Student: Which surface does this nanobody cover? The target is a BAG domain-containing protein from Pentapetalae.

Target sequence: MQAFAKRFGAVQNDRGKRKDFSPQDAALLIQINFRAYLIRRSKALRVLRELAVAKSKLKEIRAQFNNFSYQPHVARDAEERQRFSEKIIVLLLTVDAIEVR

Starting nanobody: QVQLQESGGGLVQAGGSLTLSCAVSGLNIDDYIFGWFRQAPGKEREFVAAILIRKGRAYYTDSVKGRFTISRDNAKNTVFLQMNSLKPEDTAVYYCAAQDIYRNPARLVTGRPDYWGQGTQVTVSS

Here is the predicted structure of the unmutated complex.
Amino acid sequence: MQAFAKRFGAVQNDRGKRKDFSPQDAALLIQINFRAYLIRRSKALRVLRELAVAKSKLKEIRAQFNNFSYQPHVARDAEERQRFSEKIIVLLLTVDAIEVR
Amino acid sequence: QVQLQESGGGLVQAGGSLTLSCAVSGLNIDDYIFGWFRQAPGKEREFVAAILIRKGRAYYTDSVKGRFTISRDNAKNTVFLQMNSLKPEDTAVYYCAAQDIYRNPARLVTGRPDYWGQGTQVTVSS
Repeated sequence: MQAFAKRFGAVQNDRGKRKDFSPQDAALLIQINFRAYLIRRSKALRVLRELAVAKSKLKEIRAQFNNFSYQPHVARDAEERQRFSEKIIVLLLTVDAIEVR
Repeated sequence: QVQLQESGGGLVQAGGSLTLSCAVSGLNIDDYIFGWFRQAPGKEREFVAAILIRKGRAYYTDSVKGRFTISRDNAKNTVFLQMNSLKPEDTAVYYCAAQDIYRNPARLVTGRPDYWGQGTQVTVSS
């Protein structure tokens, strides 16, 4: 209890005595908090970028699906169907991996 | 150093079952996506199944859905592929693969993971 007041405040523990919070102590606290904020911000920005990439891939898959419907000989190709299915798996796995980070 | 060692391959009759194991050393599987790939003679290596270890969520290529099950045992640091109702077209060398969830997890499914095992032969006779 009293260690906090002695450590961080101009608030007196004893009546005739003040201990000021030094400019160096204030600067250190600001620096620590700002570093923590930058780490949280960097993680959030990375997640948003990865979701934007997933959204872009969804647009690409949607465009390929529309093209696939207009090219029926390609729709019968087992290798092309497998590649299309793998693109869907990539999207699902990417979103799920982001969620567990 | 990371090692992925597959085991459990062999010769089996059509309709039979096999369980493949991938014993992992040098990493904690919980930070990874694991997968199985297979390569038949003269063919490209193809995706079979993946598991996101933290969720236990599995993903399968269409030709194996309902027949194959990928699973993990975190205590043994091991990933499994249970293969049921085996067909001659399942004959291939099966490879275990691993990809860090923090480093482009899509690399697993696209056949460019950070780590590969050496493979185990599965032969299904008619």

Tutor: Mainly one helical face. Target Ile89, Val90, Leu92, Leu93, Ala97 and Val100 form a hydrophobic strip, bordered by acidic Asp96 and Glu99 and ending at Arg101. The binder meets it chiefly through its CDR2 and CDR3 loops. Numbering is sequential along each chain, without an antibody scheme. All structures and outcomes here are computed, not measured.

Student: What does Tyr59→His in CDR2 do?

Tutor: The modelled interface deteriorates. Tyr59 lies against target Ile89, Leu92 and Leu93 and hydrogen-bonds to Asp96, whereas histidine yields no reliable pose. Its smaller, more polar ring probably cannot do both jobs. The starting design remains the incumbent, our best so far.

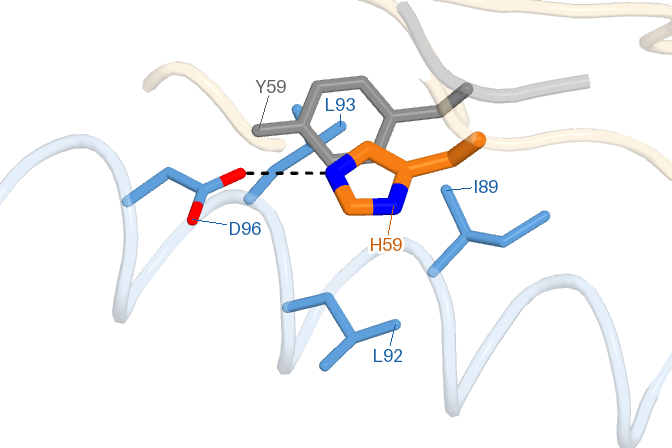
Tyr59→His near target Ile89, Leu92, Leu93 and Asp96, with the old side chain gray, the new one orange and target residues blue. Here and below, any dashes link polar atoms that lie close in one sampled model; the discussion ignores those that don't recur across predictions.

Student: And Leu52→Ile in CDR2 with Tyr102→Val in CDR3?

Tutor: Predicted binding is weaker. Leu52 rests on target Asp96, Ala97 and Val100, and Tyr102 on Arg101. The double mutant cannot be placed confidently, and neither mutation can be singled out.

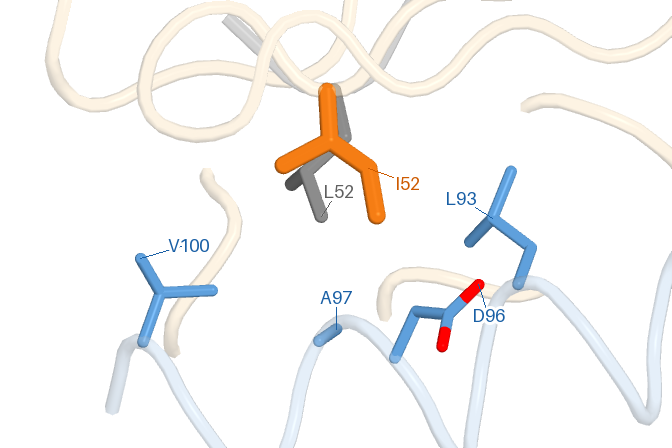
Leu52→Ile beside target Leu93, Asp96, Ala97 and Val100.

Student: What about Leu52→Phe alone?

Tutor: It is about level by the score, so the incumbent stays. The ring keeps leucine's partners and also reaches target Leu93. However, binder Pro105 leaves Leu93 and Arg54 loses its hydrogen bond to the target's Val100 backbone, so gains and losses may cancel.

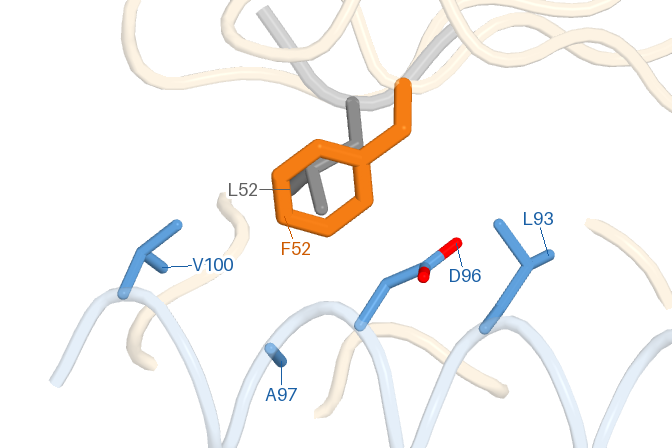
Leu52→Phe beside target Leu93, Asp96, Ala97 and Val100.

Student: How does Ile101→Glu in CDR3 fare?

Tutor: The modelled interaction gets weaker. Binder Ile101 makes a backbone hydrogen bond to target Arg101. Glutamate forms no salt bridge with that arginine and only grazes Ala97, while binder Lys55 loses its salt bridge to Asp96.

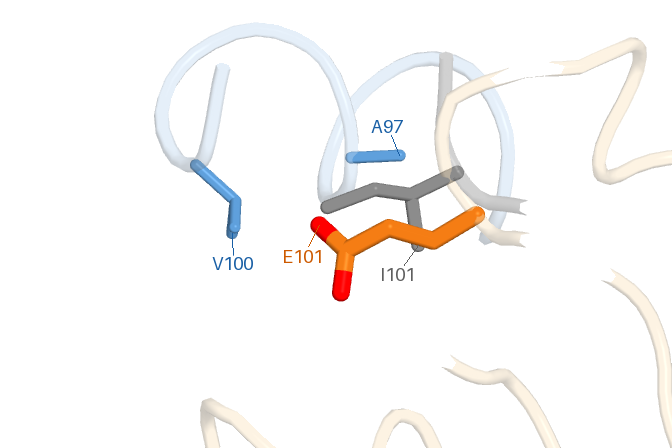
Ile101→Glu near target Ala97 and Val100.

Student: And Ile101→Gly?

Tutor: Predicted binding is essentially unchanged, and the incumbent stands. Glycine also just brushes target Ala97 and gives up the same hydrogen bond and salt bridge. Those losses therefore hardly explain glutamate's result; its charge may be the problem.

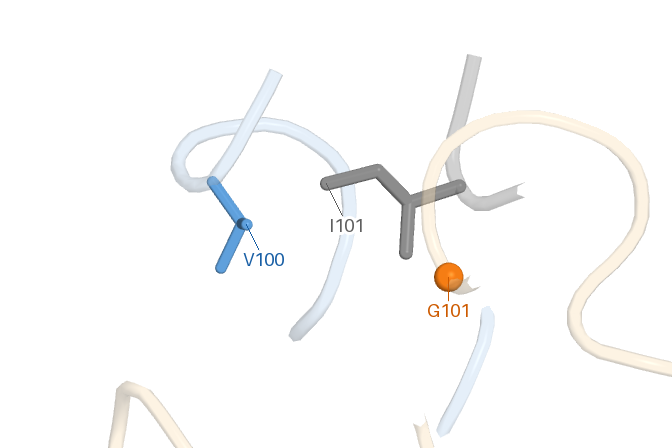
Ile101→Gly near target Val100.

Student: What happens with Pro105→Tyr and Arg107→Tyr in CDR3?

Tutor: The modelled interface improves, making this the incumbent. Tyr105 keeps proline's contacts with target Leu93 and Ala97 and adds Thr94, while binder Ala106 settles against Val90. Position 107 has no consistent contact before or after. Broader coverage of the helix may help, but the mutations come together, so neither gets sole credit.

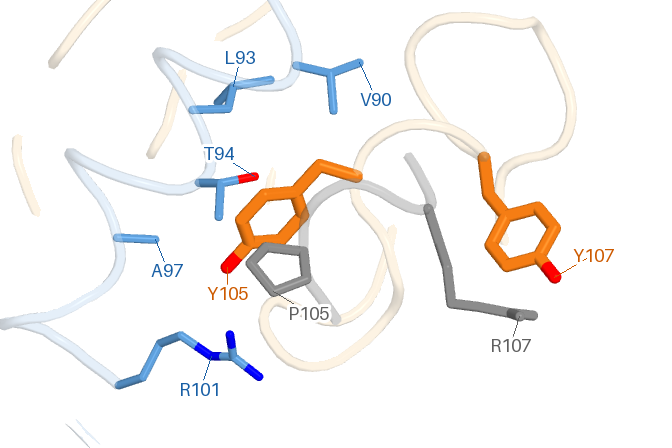
Pro105→Tyr and Arg107→Tyr, with target Val90, Leu93, Thr94, Ala97 and Arg101.

Student: On that design, what does Ile101→Thr do?

Tutor: It is expected to be a much weaker binder. Here Ile101 leans on target Arg101, and threonine gives no dependable pose. A polar side chain may be unwelcome, as glutamate suggests, but the contacts do not explain so large a drop.

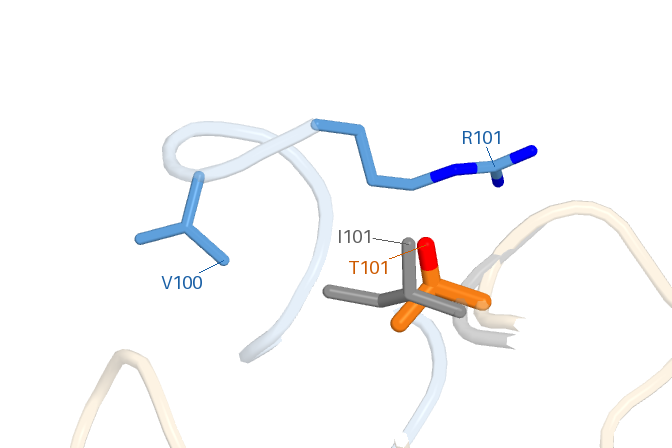
Ile101→Thr laid onto the earlier design's pose, near target Val100 and Arg101.

Student: And Tyr105→Arg?

Tutor: The modelled interface deteriorates sharply. Tyrosine covers target Leu93, Thr94 and Ala97, while arginine leaves the pose uncertain. A positive charge plausibly suits this largely nonpolar patch poorly, especially with target Arg101 nearby.

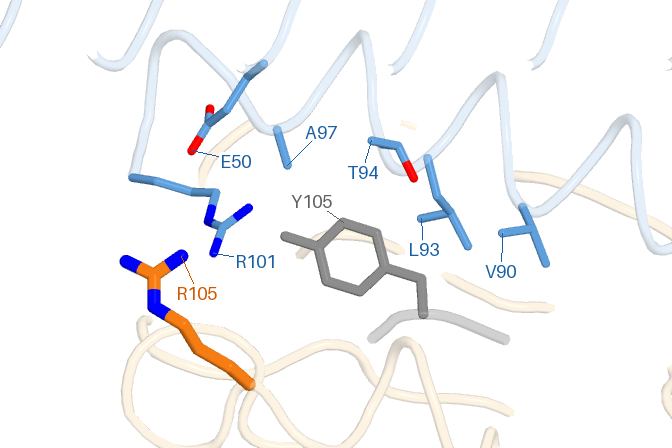
Tyr105→Arg laid onto the earlier design's pose, with target Glu50, Leu93, Thr94, Ala97 and Arg101.

Student: What about Leu52→Ile, Tyr102→Gly and Tyr105→Pro together?

Tutor: The modelled interaction is about as strong, so the incumbent keeps its Tyr105 and Tyr107. Ile52 trades target Val100 for Leu93, Gly102 scarcely reaches Arg101, and Pro105 holds Leu93 and Thr94 without Ala97. Binder Ala50 picks up Leu93 and Ile101 picks up Val100, which may compensate.

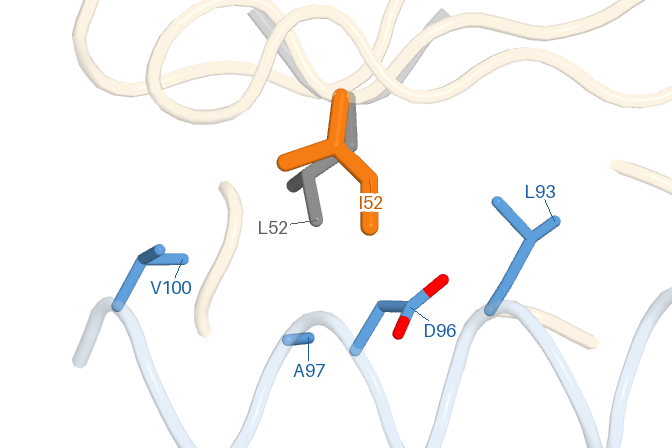
Leu52→Ile, with target Leu93, Asp96, Ala97 and Val100.

Student: How about Val109→Thr in CDR3?

Tutor: That design is inferior by the score. Val109 sits against target Glu86 and Val90, whereas threonine makes only glancing contact with Val90. The shapes are similar, so replacing a methyl with a hydroxyl probably spoils a hydrophobic contact.

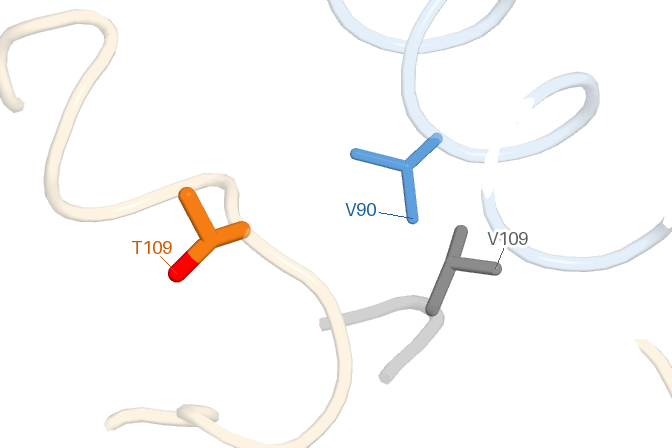
Val109→Thr near target Val90, with the old binder laid onto the new pose.

Student: What does Asn104→Asp in CDR3 do?

Tutor: Predicted binding is stronger, and this becomes the incumbent. Asparagine has no lasting target contact, but aspartate forms a salt bridge with target Lys57, outside the main helix. Adding a complementary charge at almost the same size is the likely benefit.

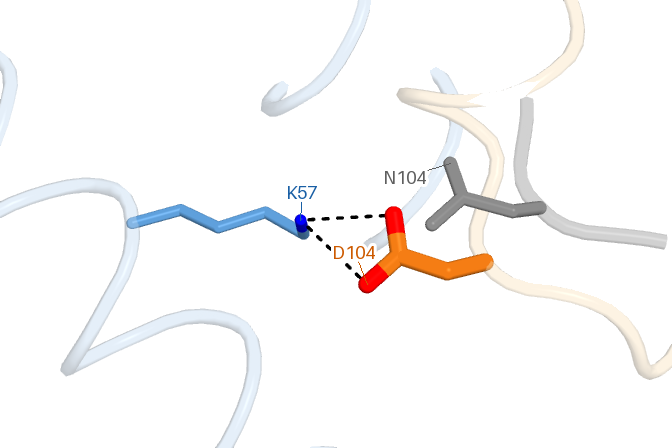
Asn104→Asp beside target Lys57.

Student: And Asp104→Gly?

Tutor: The modelled interaction weakens. The bridge to target Lys57 disappears, and glycine only skims Glu50, Thr94 and Arg101. Binder Ala106 gains contacts with Leu93 and Thr94, apparently too little to replace the charge pair.

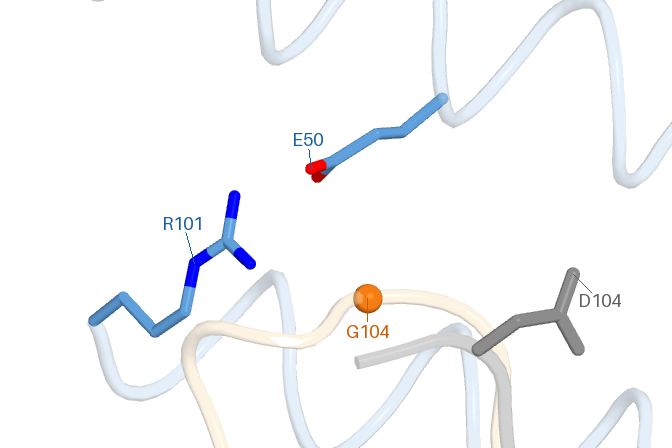
Asp104→Gly near target Glu50 and Arg101, with the old binder laid onto the new pose.

Student: How does Tyr59→Asn fare?

Tutor: It is far inferior by the score, and no trustworthy pose emerges. Asparagine can form hydrogen bonds, but is probably too short and polar to cover target Ile89, Leu92 and Leu93 while reaching Asp96 as tyrosine does. That fits the histidine result.

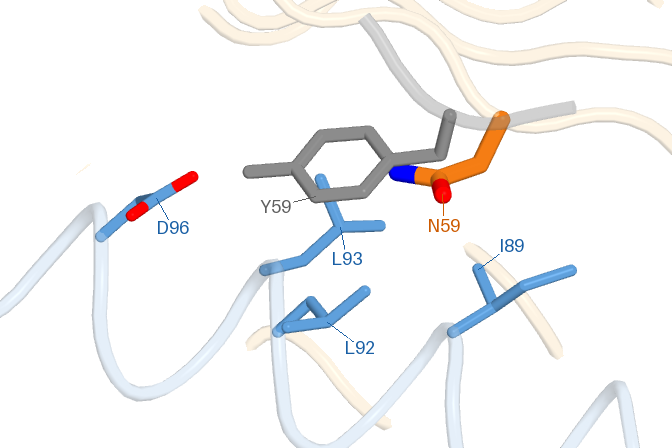
Tyr59→Asn beside target Ile89, Leu92, Leu93 and Asp96.

Student: And Val109→Ala?

Tutor: Predicted binding is much weaker. Alanine still touches target Val90 but loses Glu86. Farther away, binder Lys55 loses contacts with Asp96, and Tyr102 loses a backbone hydrogen bond to Arg101. Taken with threonine, this suggests that the position needs both valine's bulk and its nonpolar character.

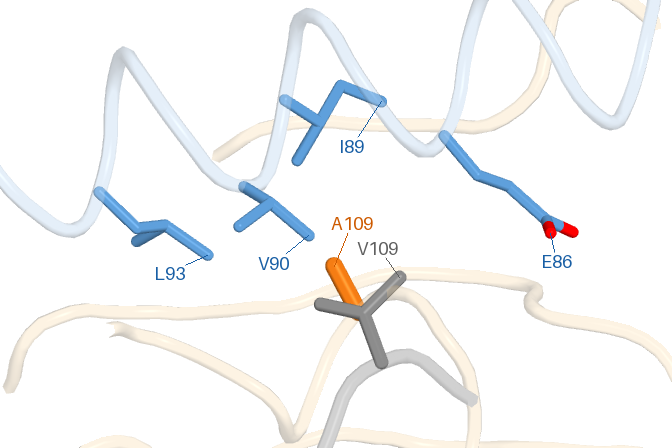
Val109→Ala, with target Glu86, Ile89, Val90 and Leu93.

Student: What comes of Leu52→Ile, Asp104→Trp and Tyr105→Leu?

Tutor: The modelled interface deteriorates greatly, and the binder shifts. Trp104 gives up the bridge to target Lys57, lying on Leu93 and Thr94 and hydrogen-bonding to the latter. Leu105 moves from that patch to target Glu50, and Ile52 exchanges Ala97 and Val100 for Leu93. Tryptophan may displace its neighbor, though the three effects cannot be separated.

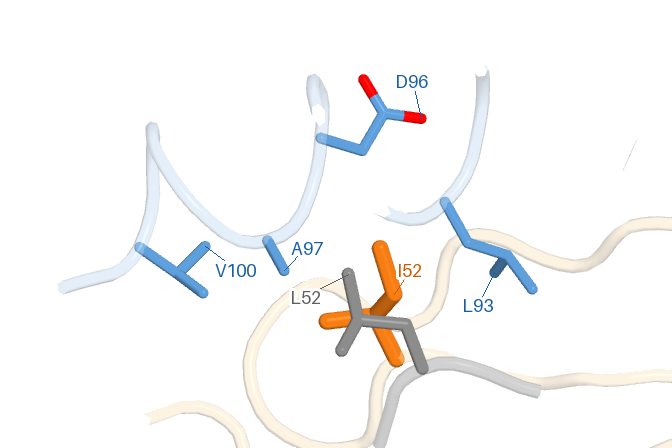
Leu52→Ile near target Leu93, Asp96, Ala97 and Val100.

Student: What about Ile33→Pro in CDR1 with Tyr105→Arg?

Tutor: This design is expected to bind far more weakly. Ile33 touches target Leu93, and Tyr105 covers Leu93, Thr94 and Ala97; with both replaced, the pose is unresolved. Arg105 alone already causes a large predicted drop, so we learn little about proline.

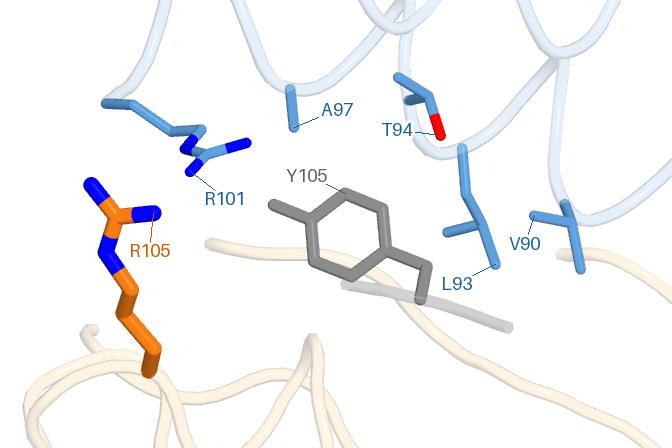
Tyr105→Arg laid onto the earlier design's pose, with target Val90, Leu93, Thr94, Ala97 and Arg101.

Student: And Leu52→Tyr?

Tutor: The modelled interaction gets much weaker. Tyrosine keeps target Ala97 and Val100 but loses Asp96, and binder Arg54 lets go of Val100 entirely. Phenylalanine is tolerated in the starting design, so the added hydroxyl may be the difficulty, although the two backgrounds differ.

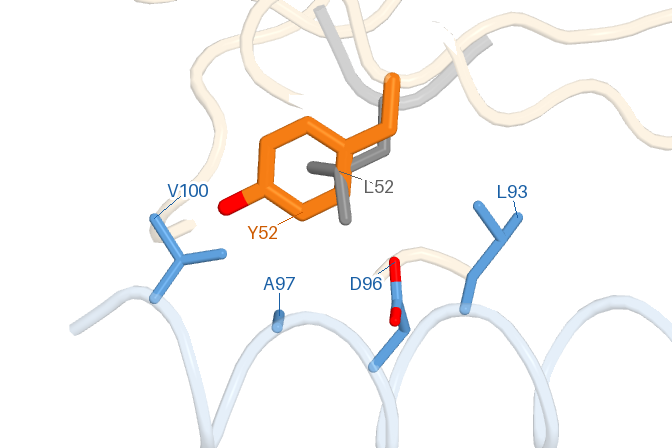
Leu52→Tyr beside target Leu93, Asp96, Ala97 and Val100.

Student: What do Tyr105→Pro, Ala106→Glu and Thr110→Ser in CDR3 do?

Tutor: The design is superior by the score and becomes the incumbent. Pro105 keeps target Leu93 and Thr94 but loses Ala97. Glu106 rests on Val90 as alanine does, and position 110 makes no stable contact either way. Binder Tyr102 gains a hydrogen bond to the target's Arg101 backbone, while Lys55 loses one to the Asp96 backbone. These small shifts do not clearly explain the gain, and no mutation is isolated.

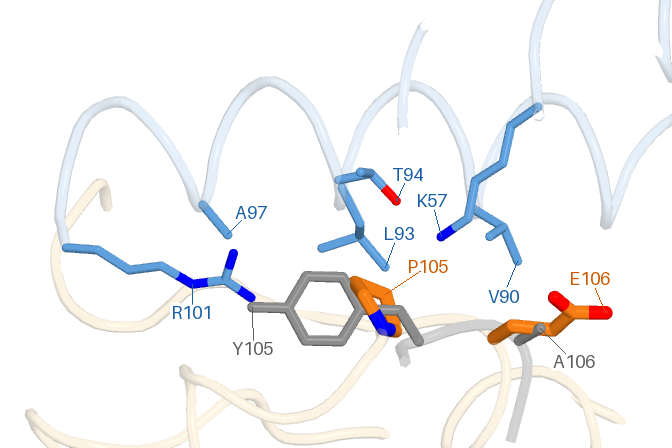
Tyr105→Pro and Ala106→Glu, with target Lys57, Val90, Leu93, Thr94, Ala97 and Arg101.

Student: Which design is best overall?

Tutor: That one. It carries Asn104→Asp, Ala106→Glu, Arg107→Tyr and Thr110→Ser, with the original proline back at 105. Its predicted binding is much stronger than the start's, though the interface is modelled with only moderate confidence.

Final nanobody: QVQLQESGGGLVQAGGSLTLSCAVSGLNIDDYIFGWFRQAPGKEREFVAAILIRKGRAYYTDSVKGRFTISRDNAKNTVFLQMNSLKPEDTAVYYCAAQDIYRDPEYLVSGRPDYWGQGTQVTVSS

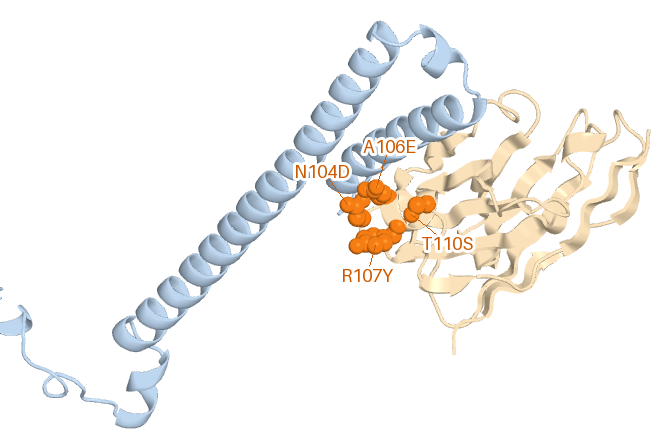
The whole final complex, with the target pale blue, the binder pale orange and side chains that differ from the start as orange spheres.

Student: So what does this target want from a binder?

Tutor: The predictions favor nonpolar cover along the helix. Binder Tyr59 spans target Ile89, Leu92 and Leu93 while bonding to Asp96, and Val109 covers Glu86 and Val90. Binder Ile33 and Phe47 add contacts with Leu93 and Ile89. Position 52 suits leucine or, in the starting design, phenylalanine, and position 105 suits proline or tyrosine over target Leu93 and Thr94.

Around that strip, they favor complementary charges, above all binder Asp104 opposite target Lys57. Binder Lys55 pairs with Asp96 and Glu99, Arg57 pairs with Asp96, and Arg54 bonds to the Val100 backbone, although these three are never varied. Binder Ile101 and Tyr102 hold target Arg101, yet each can become glycine in some setting without a net predicted cost.

The changes to avoid, according to the predictions, are histidine or asparagine at binder position 59, threonine or alanine at 109, glutamate or threonine at 101, tyrosine at 52, arginine at 105, and loss of the negative charge at 104.